# Optimising a nanobody against protoporphyrinogen oxidase from Acholeplasma

## The target and its site

The target is protoporphyrinogen oxidase from Acholeplasma, an enzyme named for a late step in haem biosynthesis; the sequence used here may be only one domain of it. The binder is a nanobody of 120 residues. Both chains are numbered sequentially from their first residue, so the nanobody numbers follow no antibody scheme.

Target sequence: MSHYFINDPNLKSQERVYHINFANQPFEFTTDKGVFSQDGLDFGSELLLKEVQIKPETKTLLDVGCGVGVLGIILKKLNPGLEVTMSDVNLRALSLAKKNAQKNQIDAKIIESNLYEHIDDKFDLIISNPPIRAGKKIIYTLYSDAIKHLNAGGELWIVVRKQQGAKSTIEFLKTRYDQVDVVARDKGFYIIKSKKN

Starting nanobody: QVQLQESGGGSVQAGGSLRLSCVASGSILSIFFFDWYRQAPGKQRELVAGITERGKAEYGDFVKGRFTISRDNAKNTVYLQMDSLKPEDTAVYYCAAEALTRSLKFGEYWGHGTQVTVSS

Co-folded model of the target and the binder:
């Protein structure tokens, strides 16, 4: 398993299918064993899905760093009126996100973008569970530049591990957003909401 | 920079009630979580109840609907209403908070505890 994260040309055809049950609904996802985890819905993403609030007035959502689309696809399926955009820099991940959207019978806009480089729209809600391996500079840029892509009253929702910089993340977000709320904690994960006024 | 002060502890007969209070003071911008913990002699400290800034509460399994946590954000105060008390609820009860100071520092703060004694 760990050797699949080494640059190996022989890894390209190792797709895996897994299933998620969330909110009493089944979902099916295809991933690539050489690119992503084999464990399905990670706890941080599950907690983010449980805690995020989709209000009646929330019309648009961006899932930035979407990977194979788990967060964006589940939220779209549970909220059919929501306009969902999913973005990532990884073209292989986006190819899988397109397959997964079709498999789960949802329509979403899927964009190649390094952070917000090709994102022209503003959103009521931006969500992200970025991998720690992306590095603090990139992750903090993701958080701060979200401000430019939030509608008035819009919110950024993220998940961060306590042991992986939740303290410094909360402190940083408060320097950029008018409201920062830690809305949940569970098993060392914090769900953090930041609001543009 | 944040100080927590508990009150409301004491002795009560089994089946009785007590209301604990905890006031946070100091250079506070936000208190994201208030918690009540308890520790009986020779036992590990355990979560009794926690409450978010928005009022979402959680409880330890042993509470079984007997205790209610609430908070008053204007007063930086958390409460624990304890009903149907049992001798096994005898412990020191601690207030804790996870808070952001006005200097934008996030931290965990603890009170000194208040004794609750329930006699049979």
């Amino acid at each position: 398993m760990s050797h699949y994260f080494i640059n190996d040309p022989n890894l390209k055809s190792q797709e895996r299918v897994y299933h998620i049950n969330f909110a009493n609904q089944p979902f099916e996802f295809t991933t690539d064993k050489g690119v992503f985890s084999q464990d399905g819905l990670d706890f941080g993403s599950e907690l983010l899905l449980k805690e995020v609030q989709i209000k009646p007035e929330t019309k648009t959502l961006l899932d930035v760093g979407c990977g194979v689309g788990v967060l964006g696809i589940i939220l779209k399926k549970l909220n059919p009126g929501l306009e969902v955009t999913m973005s990532d820099v990884n073209l292989r991940a986006l190819s899988l996100a397109k397959k997964n959207a079709q498999k789960n019978q949802i329509d979403a806009k899927i964009i190649e973008s390094n952070l917000y480089e090709h994102i022209d729209d503003k959103f009521d809600l931006i969500i992200s569970n970025p991998p720690i391996r992306a590095g603090k500079k990139i992750i903090y840029t993701l958080y701060s530049d979200a401000i430019k892509h939030l509608n008035a009253g819009g919110e950024l929702w993220i998940v961060v591990r306590k042991q992986q910089g939740a303290k410094s993340t909360i402190e940083f977000l408060k320097t950029r957003y008018d409201q920062v709320d830690v809305v949940a904690r569970d098993k060392g994960f914090y769900i953090i909401k930041s609001k543009k006024n | 920079q944040v100080q927590l002060q508990e009150s409301g502890g004491g002795s009560v007969q089994a089946g009785g009630s007590l209301r604990l209070s905890c006031v946070a003071s100091g250079s506070i911008l936000s208190i994201f979580f208030f918690d009540w913990y308890r520790q009986a002699p020779g036992k590990q400290r355990e979560l009794v109840a926690g409450i978010t800034e928005r009022g979402k509460a959680e409880y330890g399994d042993f509470v079984k609907g007997r205790f209610t946590i609430s908070r008053d954000n204007a007063k930086n105060t958390v409460y624990l209403q304890m009903d149907s008390l049992k001798p096994e609820d005898t412990a020191v009860y601690y207030c804790a908070a996870e808070a952001l100071t006005r200097s934008l520092k996030f931290g965990e703060y603890w009170g000194h505890g208040t004794q609750v004694t329930v006699s049979s």

The site combines a strand carrying Asp181, Val182, Ala184 and Arg185 with a helix carrying Lys167, Ile170, Glu171 and Lys174. Glu51, Lys162 and Tyr190 lie around them. It therefore offers a nonpolar strip bordered by charges of both signs.

In the starting model, the binder's Phe32 and Phe33 (CDR1) cover the strand, and its Asp35 forms a salt bridge with the target's Arg185. From CDR2, Arg54 pairs with Asp181 and Lys56 with Glu51, while Glu53 sits near Asp181, acid beside acid. From CDR3, Glu98 pairs with Lys162 and Arg185, and Phe106 lies against the helix.

The structures and the binding effects described here, however plausible, are computed and not measured. Each candidate is compared with the reference, the best design so far.

## Lysine 105 to arginine

The first candidate, lysine 105 to arginine in CDR3, is predicted to be affinity-neutral, and the reference stands. Lys105 makes only slight contact with the target's Glu171. Arg105 instead comes near the target's Lys167, a like charge, while the backbone of Phe106 gains a hydrogen bond to that same lysine. These small effects may offset each other.

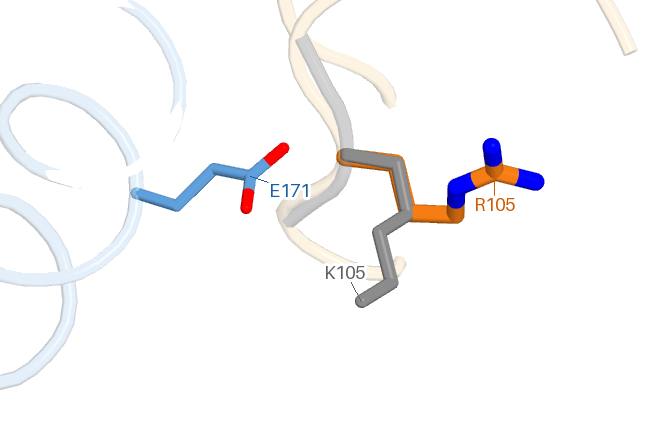
Lysine 105 to arginine, with the old side chain in gray, the new one in orange and the target's Glu171 in blue. Here and below, any dashes link polar atoms that lie close in one sampled model; only those that persist from model to model count as bonds in the text.

## Phenylalanine 33 to aspartate

When phenylalanine 33 becomes aspartate, contact with the target should weaken severely, and the reference is kept. Phe33 rests on the target's Val182, Ala184 and Arg185. With Asp33 the model settles on no reliable placement of the binder, so there are no new contacts to read. A likely reason is that a charged side chain is poorly suited to a nonpolar patch.

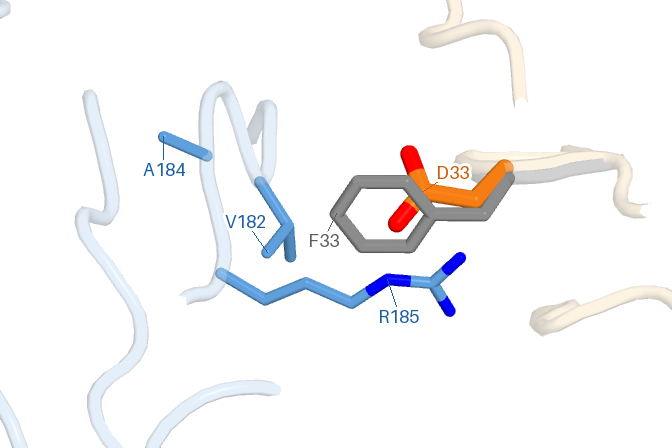
Phenylalanine 33 to aspartate, laid onto the earlier design's pose, with the target's Val182, Ala184 and Arg185.

## Aspartate 35 to leucine

Consider aspartate 35 to leucine: relative to the reference, the predicted affinity is greatly lowered, and the change is dropped. Asp35 holds the target's Arg185 through a salt bridge, whereas Leu35 only lies against it. The binder's Arg54 gains a hydrogen bond to the target's Gln53, and Glu98 gains packing on Arg185 and Tyr190. These gains presumably do not repay the lost charge pairing.

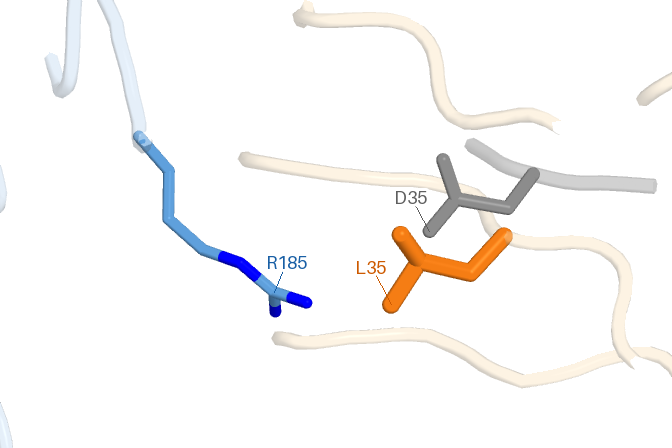
Aspartate 35 to leucine, beside the target's Arg185.

## Glutamate 53 to lysine

With glutamate 53 changed to lysine, the binder is expected to bind more strongly, and this design becomes the new reference. Glu53 places a negative charge close to the target's Asp181. Lys53 touches that aspartate only lightly, and Phe32 loses its packing on the target's Ile170. The gain probably comes from removing a repulsion rather than from building a new contact.

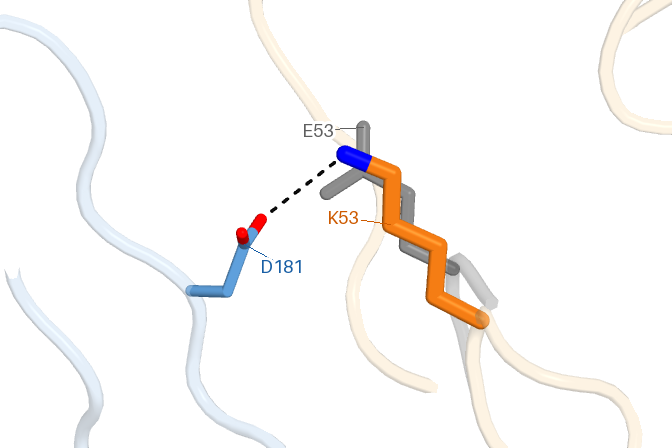
Glutamate 53 to lysine, beside the target's Asp181.

## Aspartate 35 to tyrosine

Aspartate 35 to tyrosine weakens binding in the prediction, and the reference is retained. Tyr35 packs on the target's Arg185 and forms a hydrogen bond to it, but the salt bridge is gone. So is a second one, between the binder's Glu58 and the same arginine, although Glu98 gains packing on Tyr190. An uncharged partner seems a poor substitute for an acid here, even when it can form a hydrogen bond.

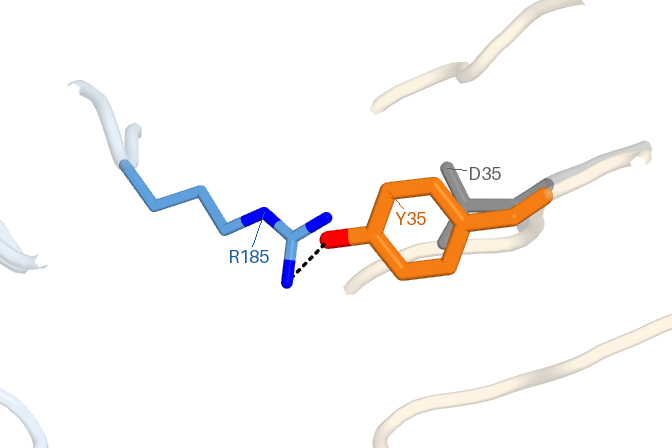
Aspartate 35 to tyrosine, beside the target's Arg185.

## Leucine 104 to glycine

The candidate leucine 104 to glycine, in CDR3, is classed by prediction as affinity-enhancing, and it becomes the new reference. Leu104 packs on the target's Lys174; Gly104 has no side chain and keeps only marginal contact with Glu171 and Lys174. The backbone of Phe106 gains a hydrogen bond to the target's Lys167. The leucine's packing on a charged residue was perhaps worth little, though the contacts only partly explain the gain.

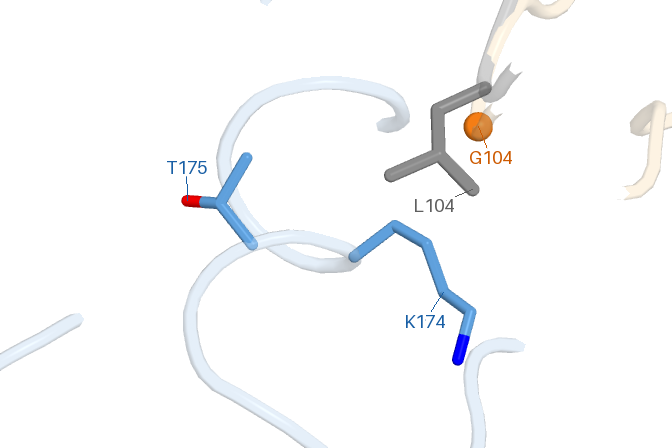
Leucine 104 to glycine, beside the target's Lys174 and Thr175.

## Lysine 105 to arginine, on the glycine 104 design

When lysine 105 is changed to arginine in this reference, contact with the target should persist at about the same strength, so the reference stays. Lys105 again does little at Glu171. Arg105 forms a salt bridge with Glu171 but also sits near Lys167, and this attraction and repulsion may roughly cancel.

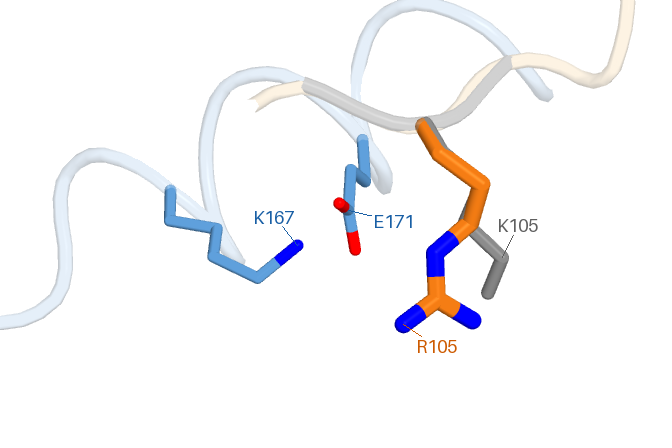
Lysine 105 to arginine on the glycine 104 design, beside the target's Lys167 and Glu171.

## Leucine 29 to tyrosine

Consider leucine 29 to tyrosine, in CDR1: relative to the reference, the predicted affinity is raised, and the change is carried forward. Both side chains pack on the target's Lys174, but Tyr29 also forms a hydrogen bond to the backbone of Val180. Leu100 gains packing on Ile170 and Phe106 on Glu171, while the salt bridge between Lys53 and Asp181 is lost. The added polar group, which leucine lacks, plausibly accounts for part of the gain.

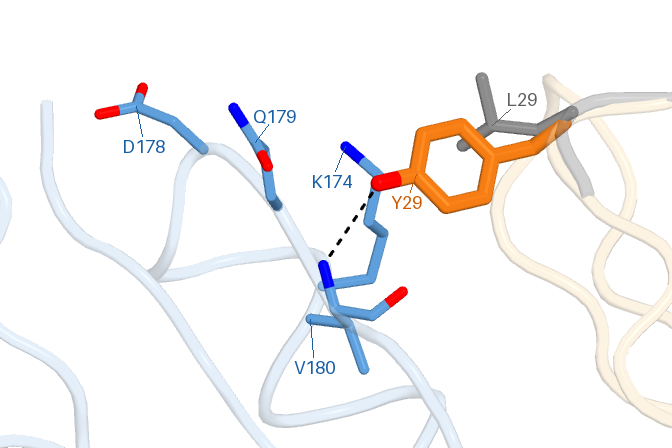
Leucine 29 to tyrosine, beside the target's Lys174, Asp178, Gln179 and Val180.

## Aspartate 35 to isoleucine

With aspartate 35 changed to isoleucine, the binder is expected to bind less strongly, and the reference remains. Ile35 packs on the target's Arg185 but cannot form the salt bridge that Asp35 makes. The likely cost is again an arginine left without its acidic partner.

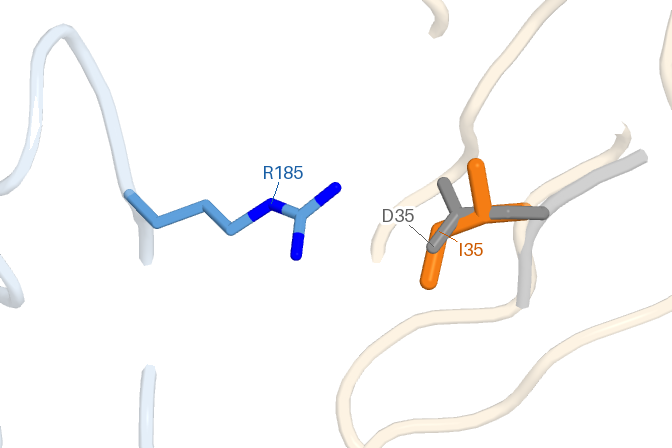
Aspartate 35 to isoleucine, beside the target's Arg185.

## Phenylalanine 106 to threonine

Phenylalanine 106 to threonine is predicted to weaken binding drastically, and the reference is kept. Phe106 packs on the target's Lys167, Ile170, Glu171 and Tyr190, and its backbone bonds to Lys167 and Glu171. Thr106 adds a side-chain hydrogen bond to Glu171 but loses Tyr190 and the backbone bond to Lys167. The salt bridge between Glu98 and Arg185 also disappears. Threonine is probably too small to replace the aromatic ring.

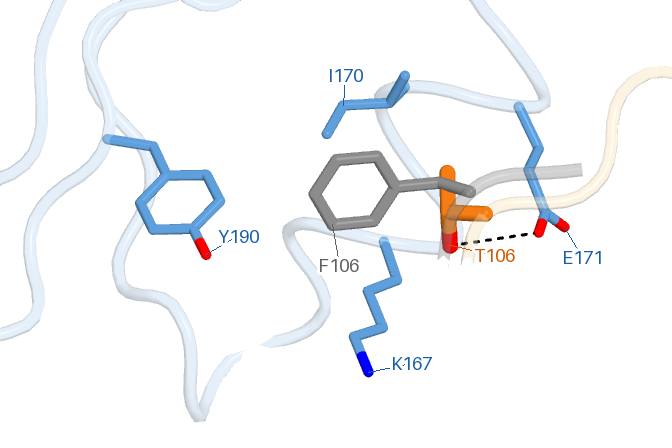
Phenylalanine 106 to threonine, beside the target's Lys167, Ile170, Glu171 and Tyr190.

## Lysine 105 to arginine, on the tyrosine 29 design

Lysine 105 to arginine on the current reference is predicted to be affinity-neutral, and the reference stands. Arg105 once more pairs with the target's Glu171 while crowding Lys167, where Lys105 does little. The salt bridge between Glu98 and Lys162 is lost. Opposing charge effects remain the simplest reading.

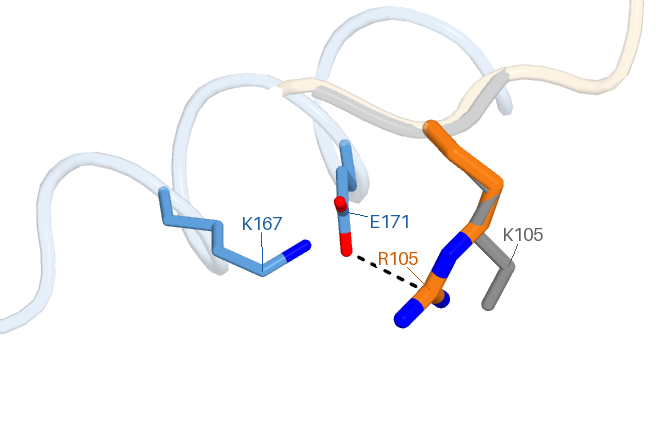
Lysine 105 to arginine on the tyrosine 29 design, beside the target's Lys167 and Glu171.

## Lysine 56 to histidine

When lysine 56 becomes histidine, contact with the target should hold at about its present strength, and the reference does not change. Lys56 forms a salt bridge with the target's Glu51; His56 has no steady contact, and Phe106 loses its packing on Glu171. In the reference, Arg54 also pairs with Glu51, which may explain why the loss costs so little.

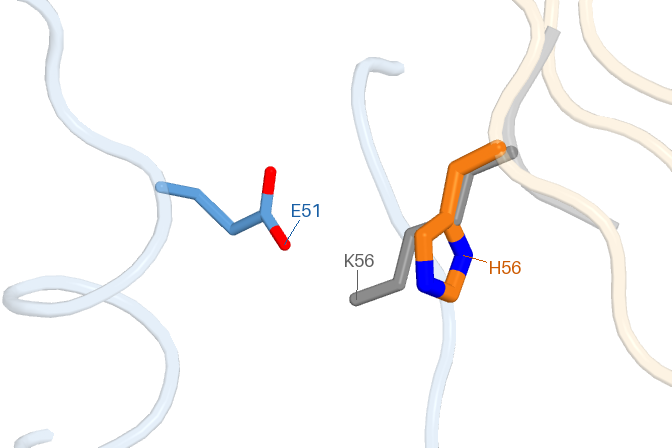
Lysine 56 to histidine, beside the target's Glu51.

## Phenylalanine 32 to tryptophan

Consider phenylalanine 32 to tryptophan: relative to the reference, the predicted affinity is lowered, and the change is not kept. Trp32 retains the packing on the target's Val180, Asp181 and Val182, and adds Ile170 and a hydrogen bond to Asp181. Lys53 also regains its salt bridge with Asp181. In exchange, Leu100 loses Ile170 and Phe106 loses Glu171. The larger ring may displace its neighbours, but the contacts do not clearly explain the result.

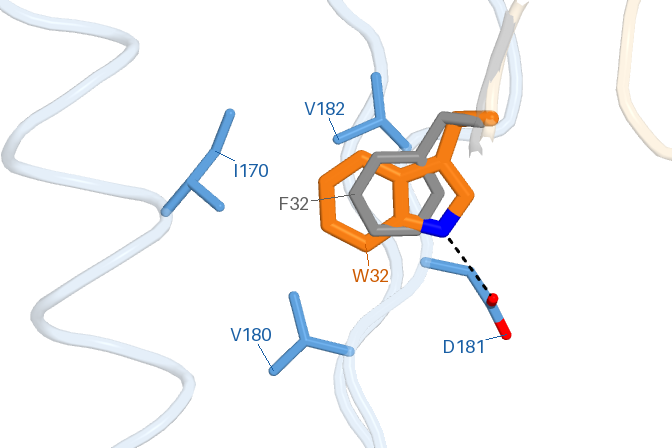
Phenylalanine 32 to tryptophan, beside the target's Ile170, Val180, Asp181 and Val182.

## Phenylalanine 33 to tyrosine

With phenylalanine 33 changed to tyrosine, the binder is expected to bind far less strongly, and the reference is retained. Phe33 packs on the target's Val182, Val183, Ala184 and Arg185. Tyr33 keeps only the last two and forms a hydrogen bond to the backbone of Arg185. Salt bridges from Glu58 to Arg185 and from Glu98 to Lys162 are lost, as is Phe106's packing on Tyr190. A polar hydroxyl is probably unwelcome beside the valines.

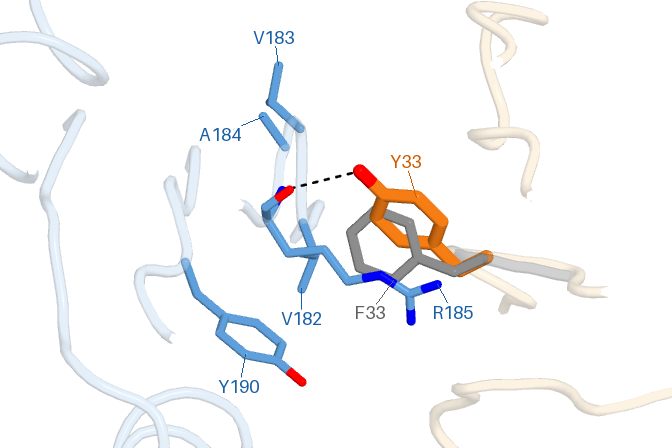
Phenylalanine 33 to tyrosine, beside the target's Val182, Val183, Ala184, Arg185 and Tyr190.

## Serine 30 to asparagine

Serine 30 to asparagine, in CDR1, weakens binding in the prediction, and the reference stands. Ser30 has no steady contact with the target. Asn30 forms a hydrogen bond to Asp181, and Lys53 regains its salt bridge there, while Phe106 loses its packing on Glu171. On contacts alone this looks favourable, so the outcome remains unexplained.

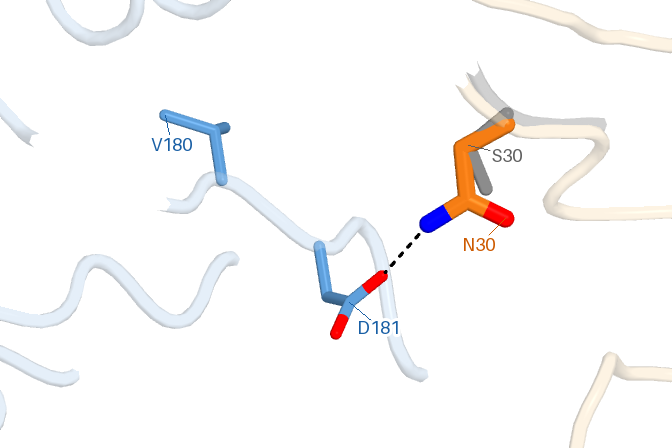
Serine 30 to asparagine, beside the target's Val180 and Asp181.

## The best design

The best design combines glutamate 53 to lysine, leucine 104 to glycine and leucine 29 to tyrosine. It is predicted to bind far better than the starting nanobody, through a confidently modelled interface.

Best nanobody: QVQLQESGGGSVQAGGSLRLSCVASGSIYSIFFFDWYRQAPGKQRELVAGITKRGKAEYGDFVKGRFTISRDNAKNTVYLQMDSLKPEDTAVYYCAAEALTRSGKFGEYWGHGTQVTVSS

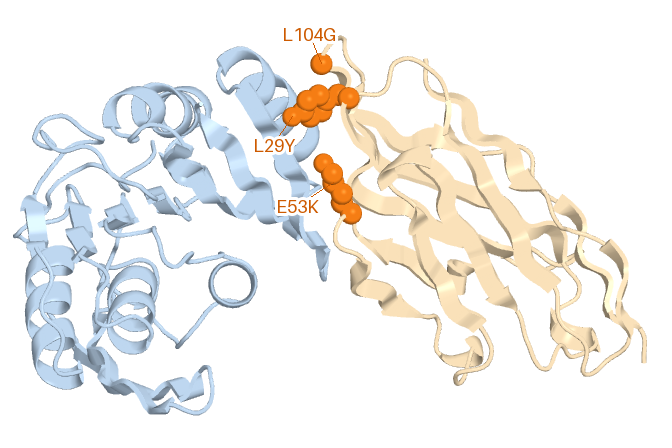
The whole final complex, with the target in pale blue, the binder in pale orange and the side chains that differ from the start as orange spheres.

## What this target wants from a binder

The predictions favor a nonpolar aromatic at position 33, against the target's valine-rich strand: both aspartate and tyrosine cost heavily there. Position 32 favors phenylalanine over the larger tryptophan, and position 106 favors phenylalanine over threonine against the helix. Position 35 calls for an acid facing Arg185, since leucine, tyrosine and isoleucine all lose ground.

Near Asp181, a binder should avoid a negative charge at position 53; lysine is preferred to glutamate. Tyrosine suits position 29 better than leucine, and glycine suits position 104 better than leucine, though the reason for the latter is less certain. Positions 56 and 105 tolerate the changes tried. At position 30, serine is favored over asparagine, a reminder that an added hydrogen bond does not guarantee a predicted gain. Glu98, Arg54, Glu58 and Leu100 also contact the target in the final model, but no change at these positions was tried, so their importance is untested.